A tryptophan in a loop of bacterial 2-amino-4-hydroxy-6-hydroxymethyldihydropteridine pyrophosphokinase was the landmark of this site, with side chains from the first and third helices of a 73-residue minibinder gathered around it. All structures and binding effects described here were computed, and none were measured.

Target sequence: MARIALSLGSNLGNKRDNIAKALAALDQGGARIVACSADYRTEPWGSIDQDWFVNACAVAETDLTPGDLLALCLRVERELGRVREVRWGPRVIDIDIITYDDLQVGTPTLTLPHPYVAERAFVLLPLAEIAPELNVGGRSVADMLANVSANGIAKLP

Starting binder: MTLRERFDAAESPEEALAVRAAQRERMMRLLAYARRVRARGGPLAAVRRRQNEEDQLYKNLLRAYYDRFVADQ

Modelled complex:
Amino acid sequence: MARIALSLGSNLGNKRDNIAKALAALDQGGARIVACSADYRTEPWGSIDQDWFVNACAVAETDLTPGDLLALCLRVERELGRVREVRWGPRVIDIDIITYDDLQVGTPTLTLPHPYVAERAFVLLPLAEIAPELNVGGRSVADMLANVSANGIAKLP
Amino acid sequence: MTLRERFDAAESPEEALAVRAAQRERMMRLLAYARRVRARGGPLAAVRRRQNEEDQLYKNLLRAYYDRFVADQ
Repeated sequence: MARIALSLGSNLGNKRDNIAKALAALDQGGARIVACSADYRTEPWGSIDQDWFVNACAVAETDLTPGDLLALCLRVERELGRVREVRWGPRVIDIDIITYDDLQVGTPTLTLPHPYVAERAFVLLPLAEIAPELNVGGRSVADMLANVSANGIAKLP
Repeated sequence: MTLRERFDAAESPEEALAVRAAQRERMMRLLAYARRVRARGGPLAAVRRRQNEEDQLYKNLLRAYYDRFVADQ
């Protein structure tokens, strides 16, 4: 059994519902949700055609291997996006694996810990709500959050 | 040739994943640039917009790879 951290995002359709549906599907598919952050709203940067994002993070437990967990995430994304997505366009739901225990993975399909988390306030802020002491590549979430700007990100009621 | 066109022209899983690796390299260079702009107090809105676009392509390339070479196996 492994402990994992996940980031979820949506900027298309009913965004909060998409996140809730994704979490339920992950739980049913073998990533048991242990903790979930509030939803956060993130303002788009510069594109008139893009709506705002909703982001949340979760901590889960799983017996899936990293590869099988990735396959689950991709399946959930595909199923929620089936009706509305165009192939190279915006996604109904994005699910990123942030950590899988303390593993370092560097395959062509999967990099763990997630390589960009230290730069992403829209991941760090919700993740700090539920796992501020989680270690990602030698730094805690709380420490990384202190070094980024959260401008444009607001917790939703 | 765009990276999307290279993906569509790929004939093997290895060629398709090479496209994703090229996109990752492009994202890493953009991240390095974004960090330099931030360090000198420069404007970040356009850089972050480009980062979002490149990240969306990176994620879509993985899904396209999975759908073409993995999900139907």

Each variant changed the parent, meaning the best binder up to that point.

## Variant 1: M28V and Y66I

With M28V and Y66I present, the binder's hold was predicted to loosen. Met28 had rested against target Tyr116, and Tyr66 against target Ala71 and Leu74. The shorter, branched replacements only grazed the surface, suggesting too little reach at one or both positions. The start remained the parent.

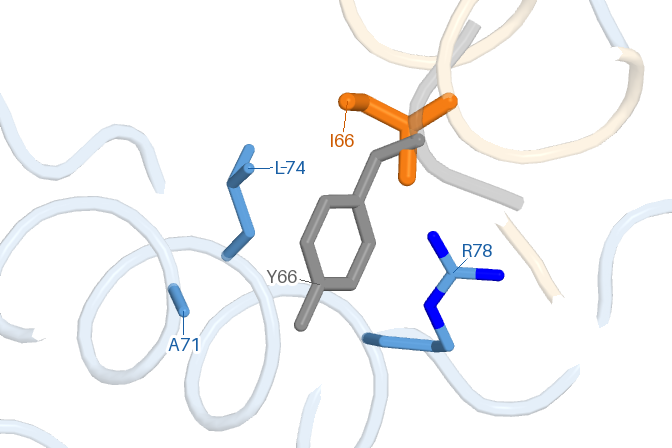
Y66I beside target Ala71, Leu74 and Arg78, with the old side chain gray, the new one orange and target residues blue. Dashes in these pictures mark polar contacts in a single prediction; only those that persist from model to model count as bonds in the text.

## Variant 2: K59W

The change modeled here was K59W, and it appeared to impair binding severely. Lys59, on helix 3, had formed salt bridges with target Asp94 and Asp96. The variant could not be placed reliably and was dropped; a bulky, neutral ring probably suited that acidic patch poorly.

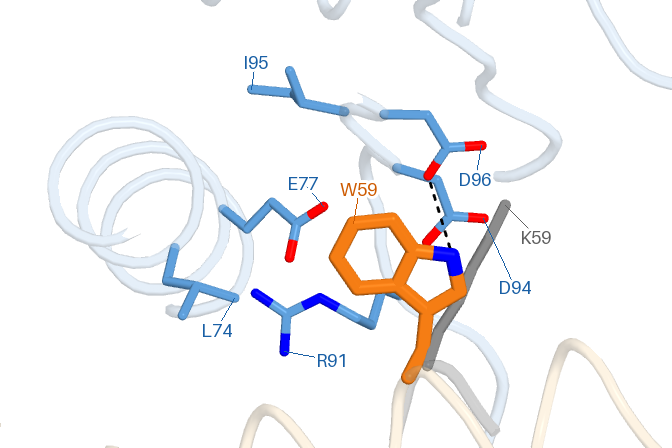
K59W among target Glu77, Arg91, Asp94 and Asp96.

## Variant 3: F7D and L17R

The prediction for F7D with L17R: probable impairment, and a large one. Phe7 had packed against target Trp88, and Leu17 against target Pro108 and Thr109. Both hydrophobic side chains became charged, and no dependable pose emerged. Either change could have been responsible, and neither was kept.

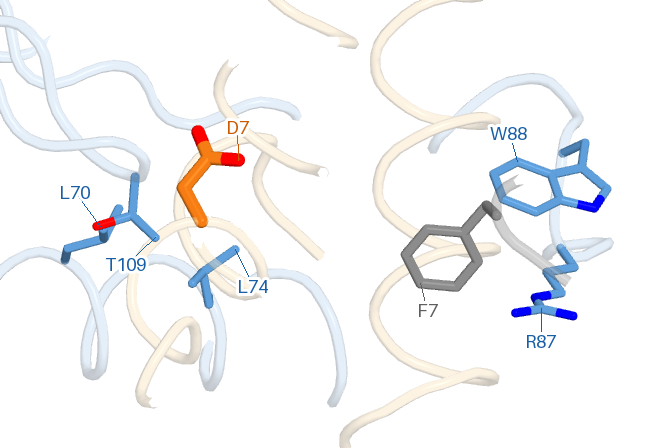
F7D, laid onto the parent's pose, with target Arg87 and Trp88.

## Variant 4: L31E and D67R

Given L31E and D67R, the hold was expected to weaken. Glu31 kept leucine's contact with target Tyr116 but put a negative charge beside target Glu119, whose salt bridge to binder Arg35 disappeared. Position 67 traded a bridge with target Arg78 for one with Glu85. Repulsion was a plausible cost, though not isolated, and the parent stood.

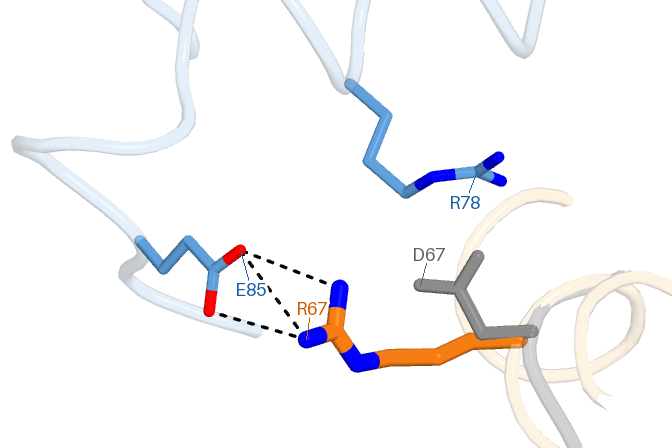
D67R with target Arg78 and Glu85.

## Variant 5: Y66F

When Y66F was modeled, binding appeared essentially unaffected. Phenylalanine preserved the packing on target Ala71 and Leu74 and also reached Arg75, suggesting that the hydroxyl was dispensable against this helix. The parent kept Tyr66.

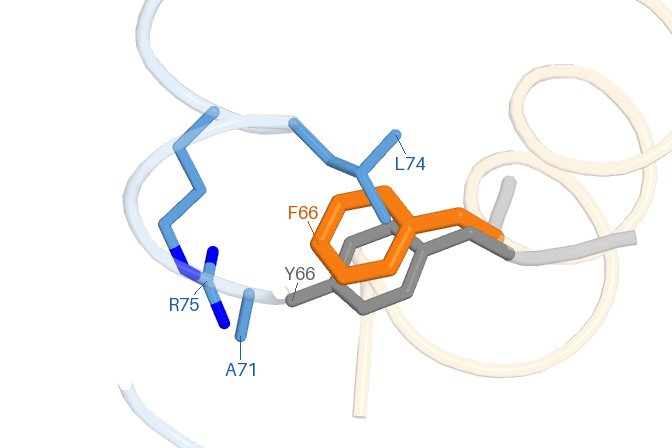
Y66F against target Ala71, Leu74 and Arg75.

## Variant 6: M27R and N60S

M27R with N60S, as computed: probable severe impairment. Asn60 had hydrogen-bonded to target Arg91 and the backbone of Trp88 and Gly89, whereas the shorter serine merely packed on Trp88. Position 27 exchanged packing on target Tyr116 for contact with Pro115 and a backbone hydrogen bond to Tyr116. Both changes were discarded.

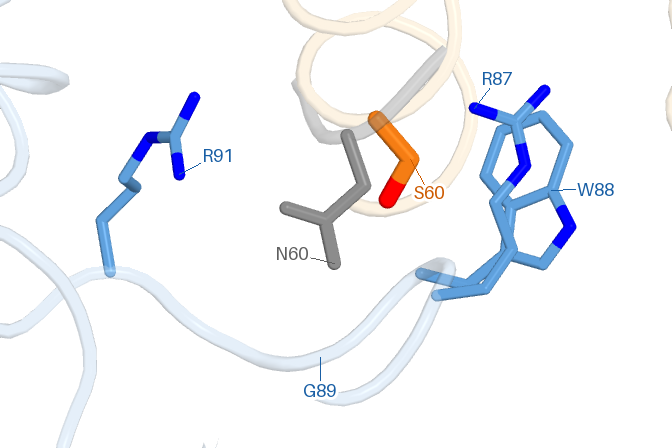
N60S beside target Trp88, Gly89 and Arg91.

## Variant 7: M27R

With M27R alone, the grip was predicted to slacken. Arg27 again lay against target Pro115 instead of Tyr116, and binder Leu31 and Arg35 lost target Glu119. The penalty was smaller than in variant 6, implying that N60S had added harm there. Met27 stayed.

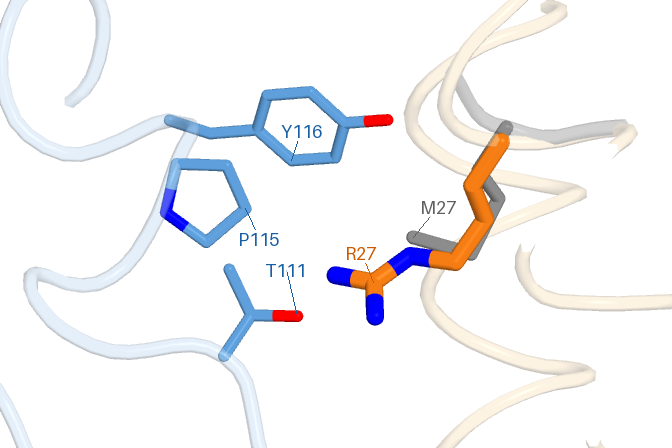
M27R near target Pro115 and Tyr116, with the parent laid onto the new pose.

## Variant 8: R38K and R63Y

Modeled together, R38K and R63Y seemed to leave binding about level. Arg38 had only brushed target Glu119, while Lys38 hydrogen-bonded to the backbone of target Asn147. Tyr63 gave up salt bridges to target Glu77 and Glu85 but hydrogen-bonded to Glu77 and packed on Leu74, perhaps an even exchange. Neither was adopted.

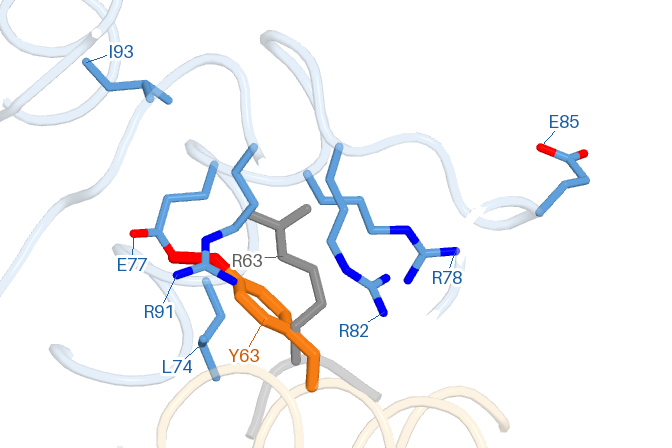
R63Y among target Leu74, Glu77, Glu85 and Arg91.

## Variant 9: K59D and Y65L

The forecast for K59D with Y65L: probable heavy loss of binding. Asp59 forfeited lysine's salt bridges and faced the like charge of target Asp96, while Leu65 lost tyrosine's contact with target Thr109. Alongside K59W, this suggested a need for positive charge at position 59, although Y65L may have contributed. The parent was retained.

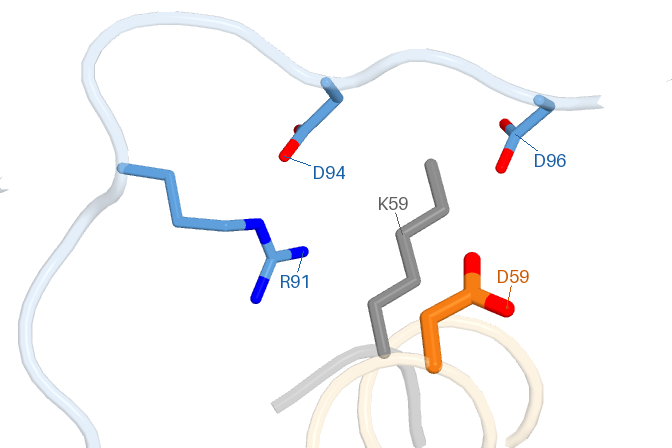
K59D with target Arg91, Asp94 and Asp96.

## Variant 10: N60Q

Provided N60Q was present, the hold was predicted to tighten. Gln60 kept the packing on target Trp88 and the hydrogen bond to its backbone, a bond serine had lacked, but released Gly89 and Arg91. Those local contacts did not explain the gain; new helix 2 packing on target Gly106 and Pro108 may have helped. This variant became the parent.

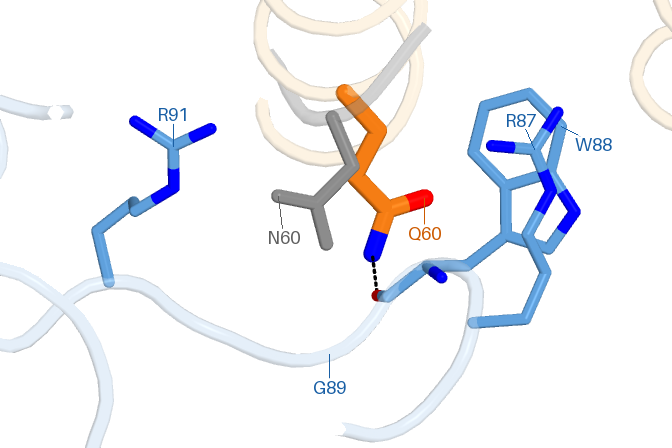
N60Q beside target Trp88, Gly89 and Arg91.

## Variant 11: M27W and D55W

This model carried M27W and D55W, and binding appeared to suffer greatly. Trp27 spread from target Tyr116 onto Thr111 and Pro115 but lacked the parent's backbone hydrogen bond. Trp55 packed on the same loop, sacrificing aspartate's salt bridge to target Arg120 and hydrogen bond to His114. Added bulk apparently could not replace polar pairing, and both changes were dropped.

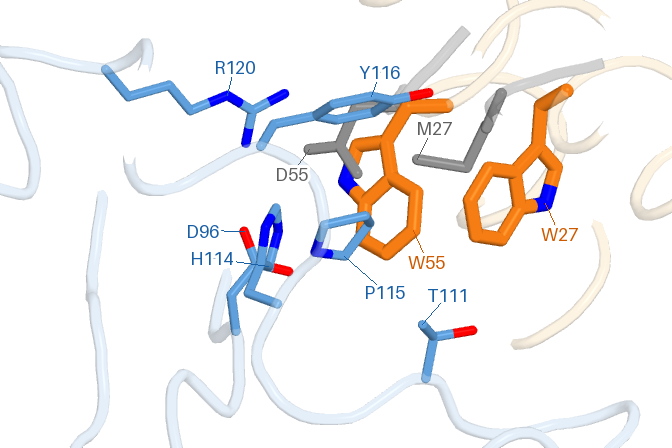
D55W and M27W around target His114, Pro115, Tyr116 and Arg120.

## Variant 12: R4A and M27Q

R4A with M27Q, by prediction: probable impairment. Ala4 had no stable contact where arginine had leaned on target Trp88, and Gln27 scarcely reached target Tyr116, which methionine had packed against. Either loss could have mattered, and the parent was unchanged.

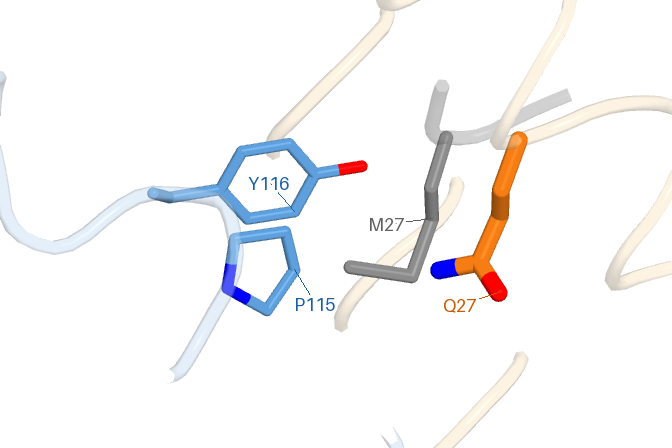
M27Q near target Pro115 and Tyr116.

## Variant 13: A21I

With A21I in place, the grip was expected to stay much the same. Both side chains touched target Pro108 from helix 2, and the larger one brought no evident advantage as contacts around target Thr109 were reshuffled. Ala21 remained.

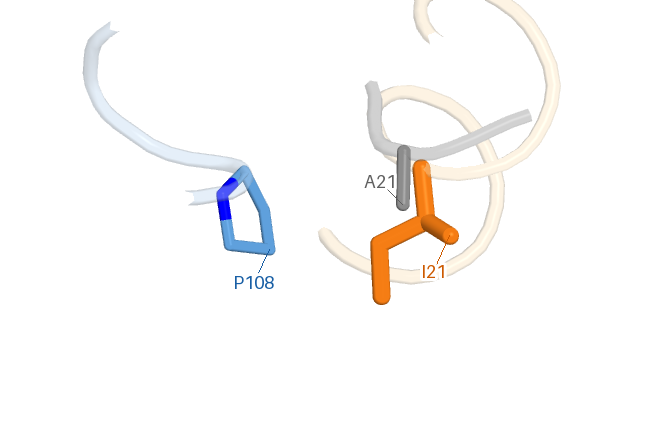
A21I against target Pro108.

## Variant 14: R4A

Modeled on its own, R4A appeared to impair binding. Alanine still touched target Trp88 this time, but binder Gln60 lost its hydrogen bond to that residue's backbone, so the long arginine may have helped seat the loop. This also left the share of M27Q in variant 12 uncertain. Arg4 was kept.

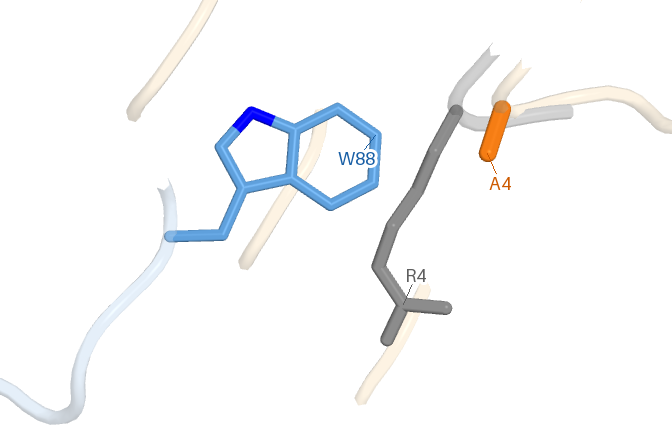
R4A beside target Trp88.

## Variant 15: Q51M and A71F

The computed verdict on Q51M with A71F: probable improvement. Met51 kept glutamine's contact with target Tyr116 and added Glu119. Binder Ala71 had touched only target Arg78, whereas Phe71 also covered target Ala71, Leu74 and Arg75. Broader packing likely helped, though neither change was tested alone. Both entered the parent.

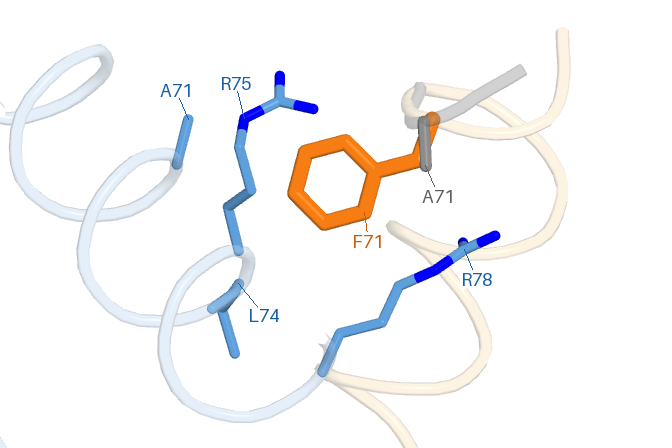
Binder A71F against target Ala71, Leu74, Arg75 and Arg78.

## Variant 16: R20L and A46E

Once R20L and A46E were present, the hold was predicted to strengthen. Leu20 kept arginine's packing on target Pro108 but lost its hydrogen bond to that backbone, which binder Tyr58 now supplied. Position 46 made no lasting target contact before or after, so contacts could not explain any part it played. Both were carried forward.

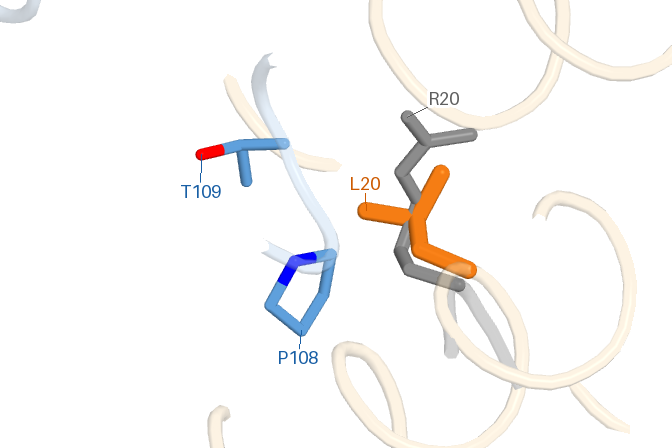
R20L beside target Pro108 and Thr109.

## What the predictions favored

Variant 16 was the best overall, combining R20L, A46E, Q51M, N60Q and A71F. It was predicted to bind far better than the start, with a confidently modeled interface.

Final binder: MTLRERFDAAESPEEALAVLAAQRERMMRLLAYARRVRARGGPLAEVRRRMNEEDQLYKQLLRAYYDRFVFDQ

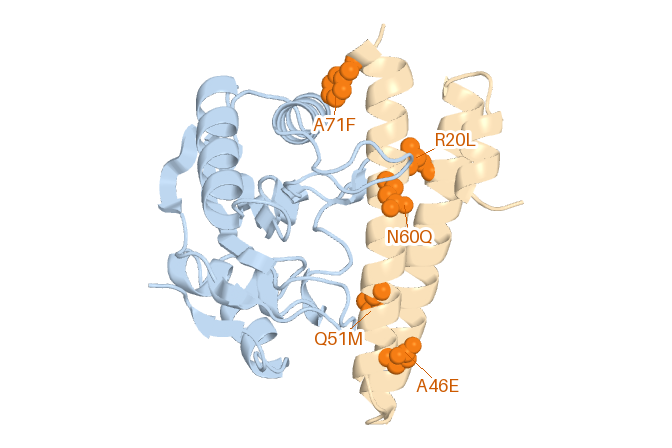
The final complex, with the target pale blue, the binder pale orange and side chains that differ from the start as orange spheres.

The predictions favored surrounding target Trp88 with long or aromatic side chains, such as binder Arg4 and Phe7, while Gln60 hydrogen-bonded to its backbone. They favored lysine at binder position 59, facing target Asp96, and, less certainly, aspartate at 55, facing target Arg120.

Elsewhere the preferred designs relied on nonpolar packing: methionines at binder positions 27 and 51 against target Tyr116, leucine at 20 against target Pro108, and aromatic rings at 66 and 71 along the target helix bearing Leu74.

Single changes argued against alanine at binder position 4, arginine at 27 and tryptophan at 59. Paired changes added more tentative warnings against acids at 7, 31 and 59, serine at 60, and shorter side chains at 28 and 66.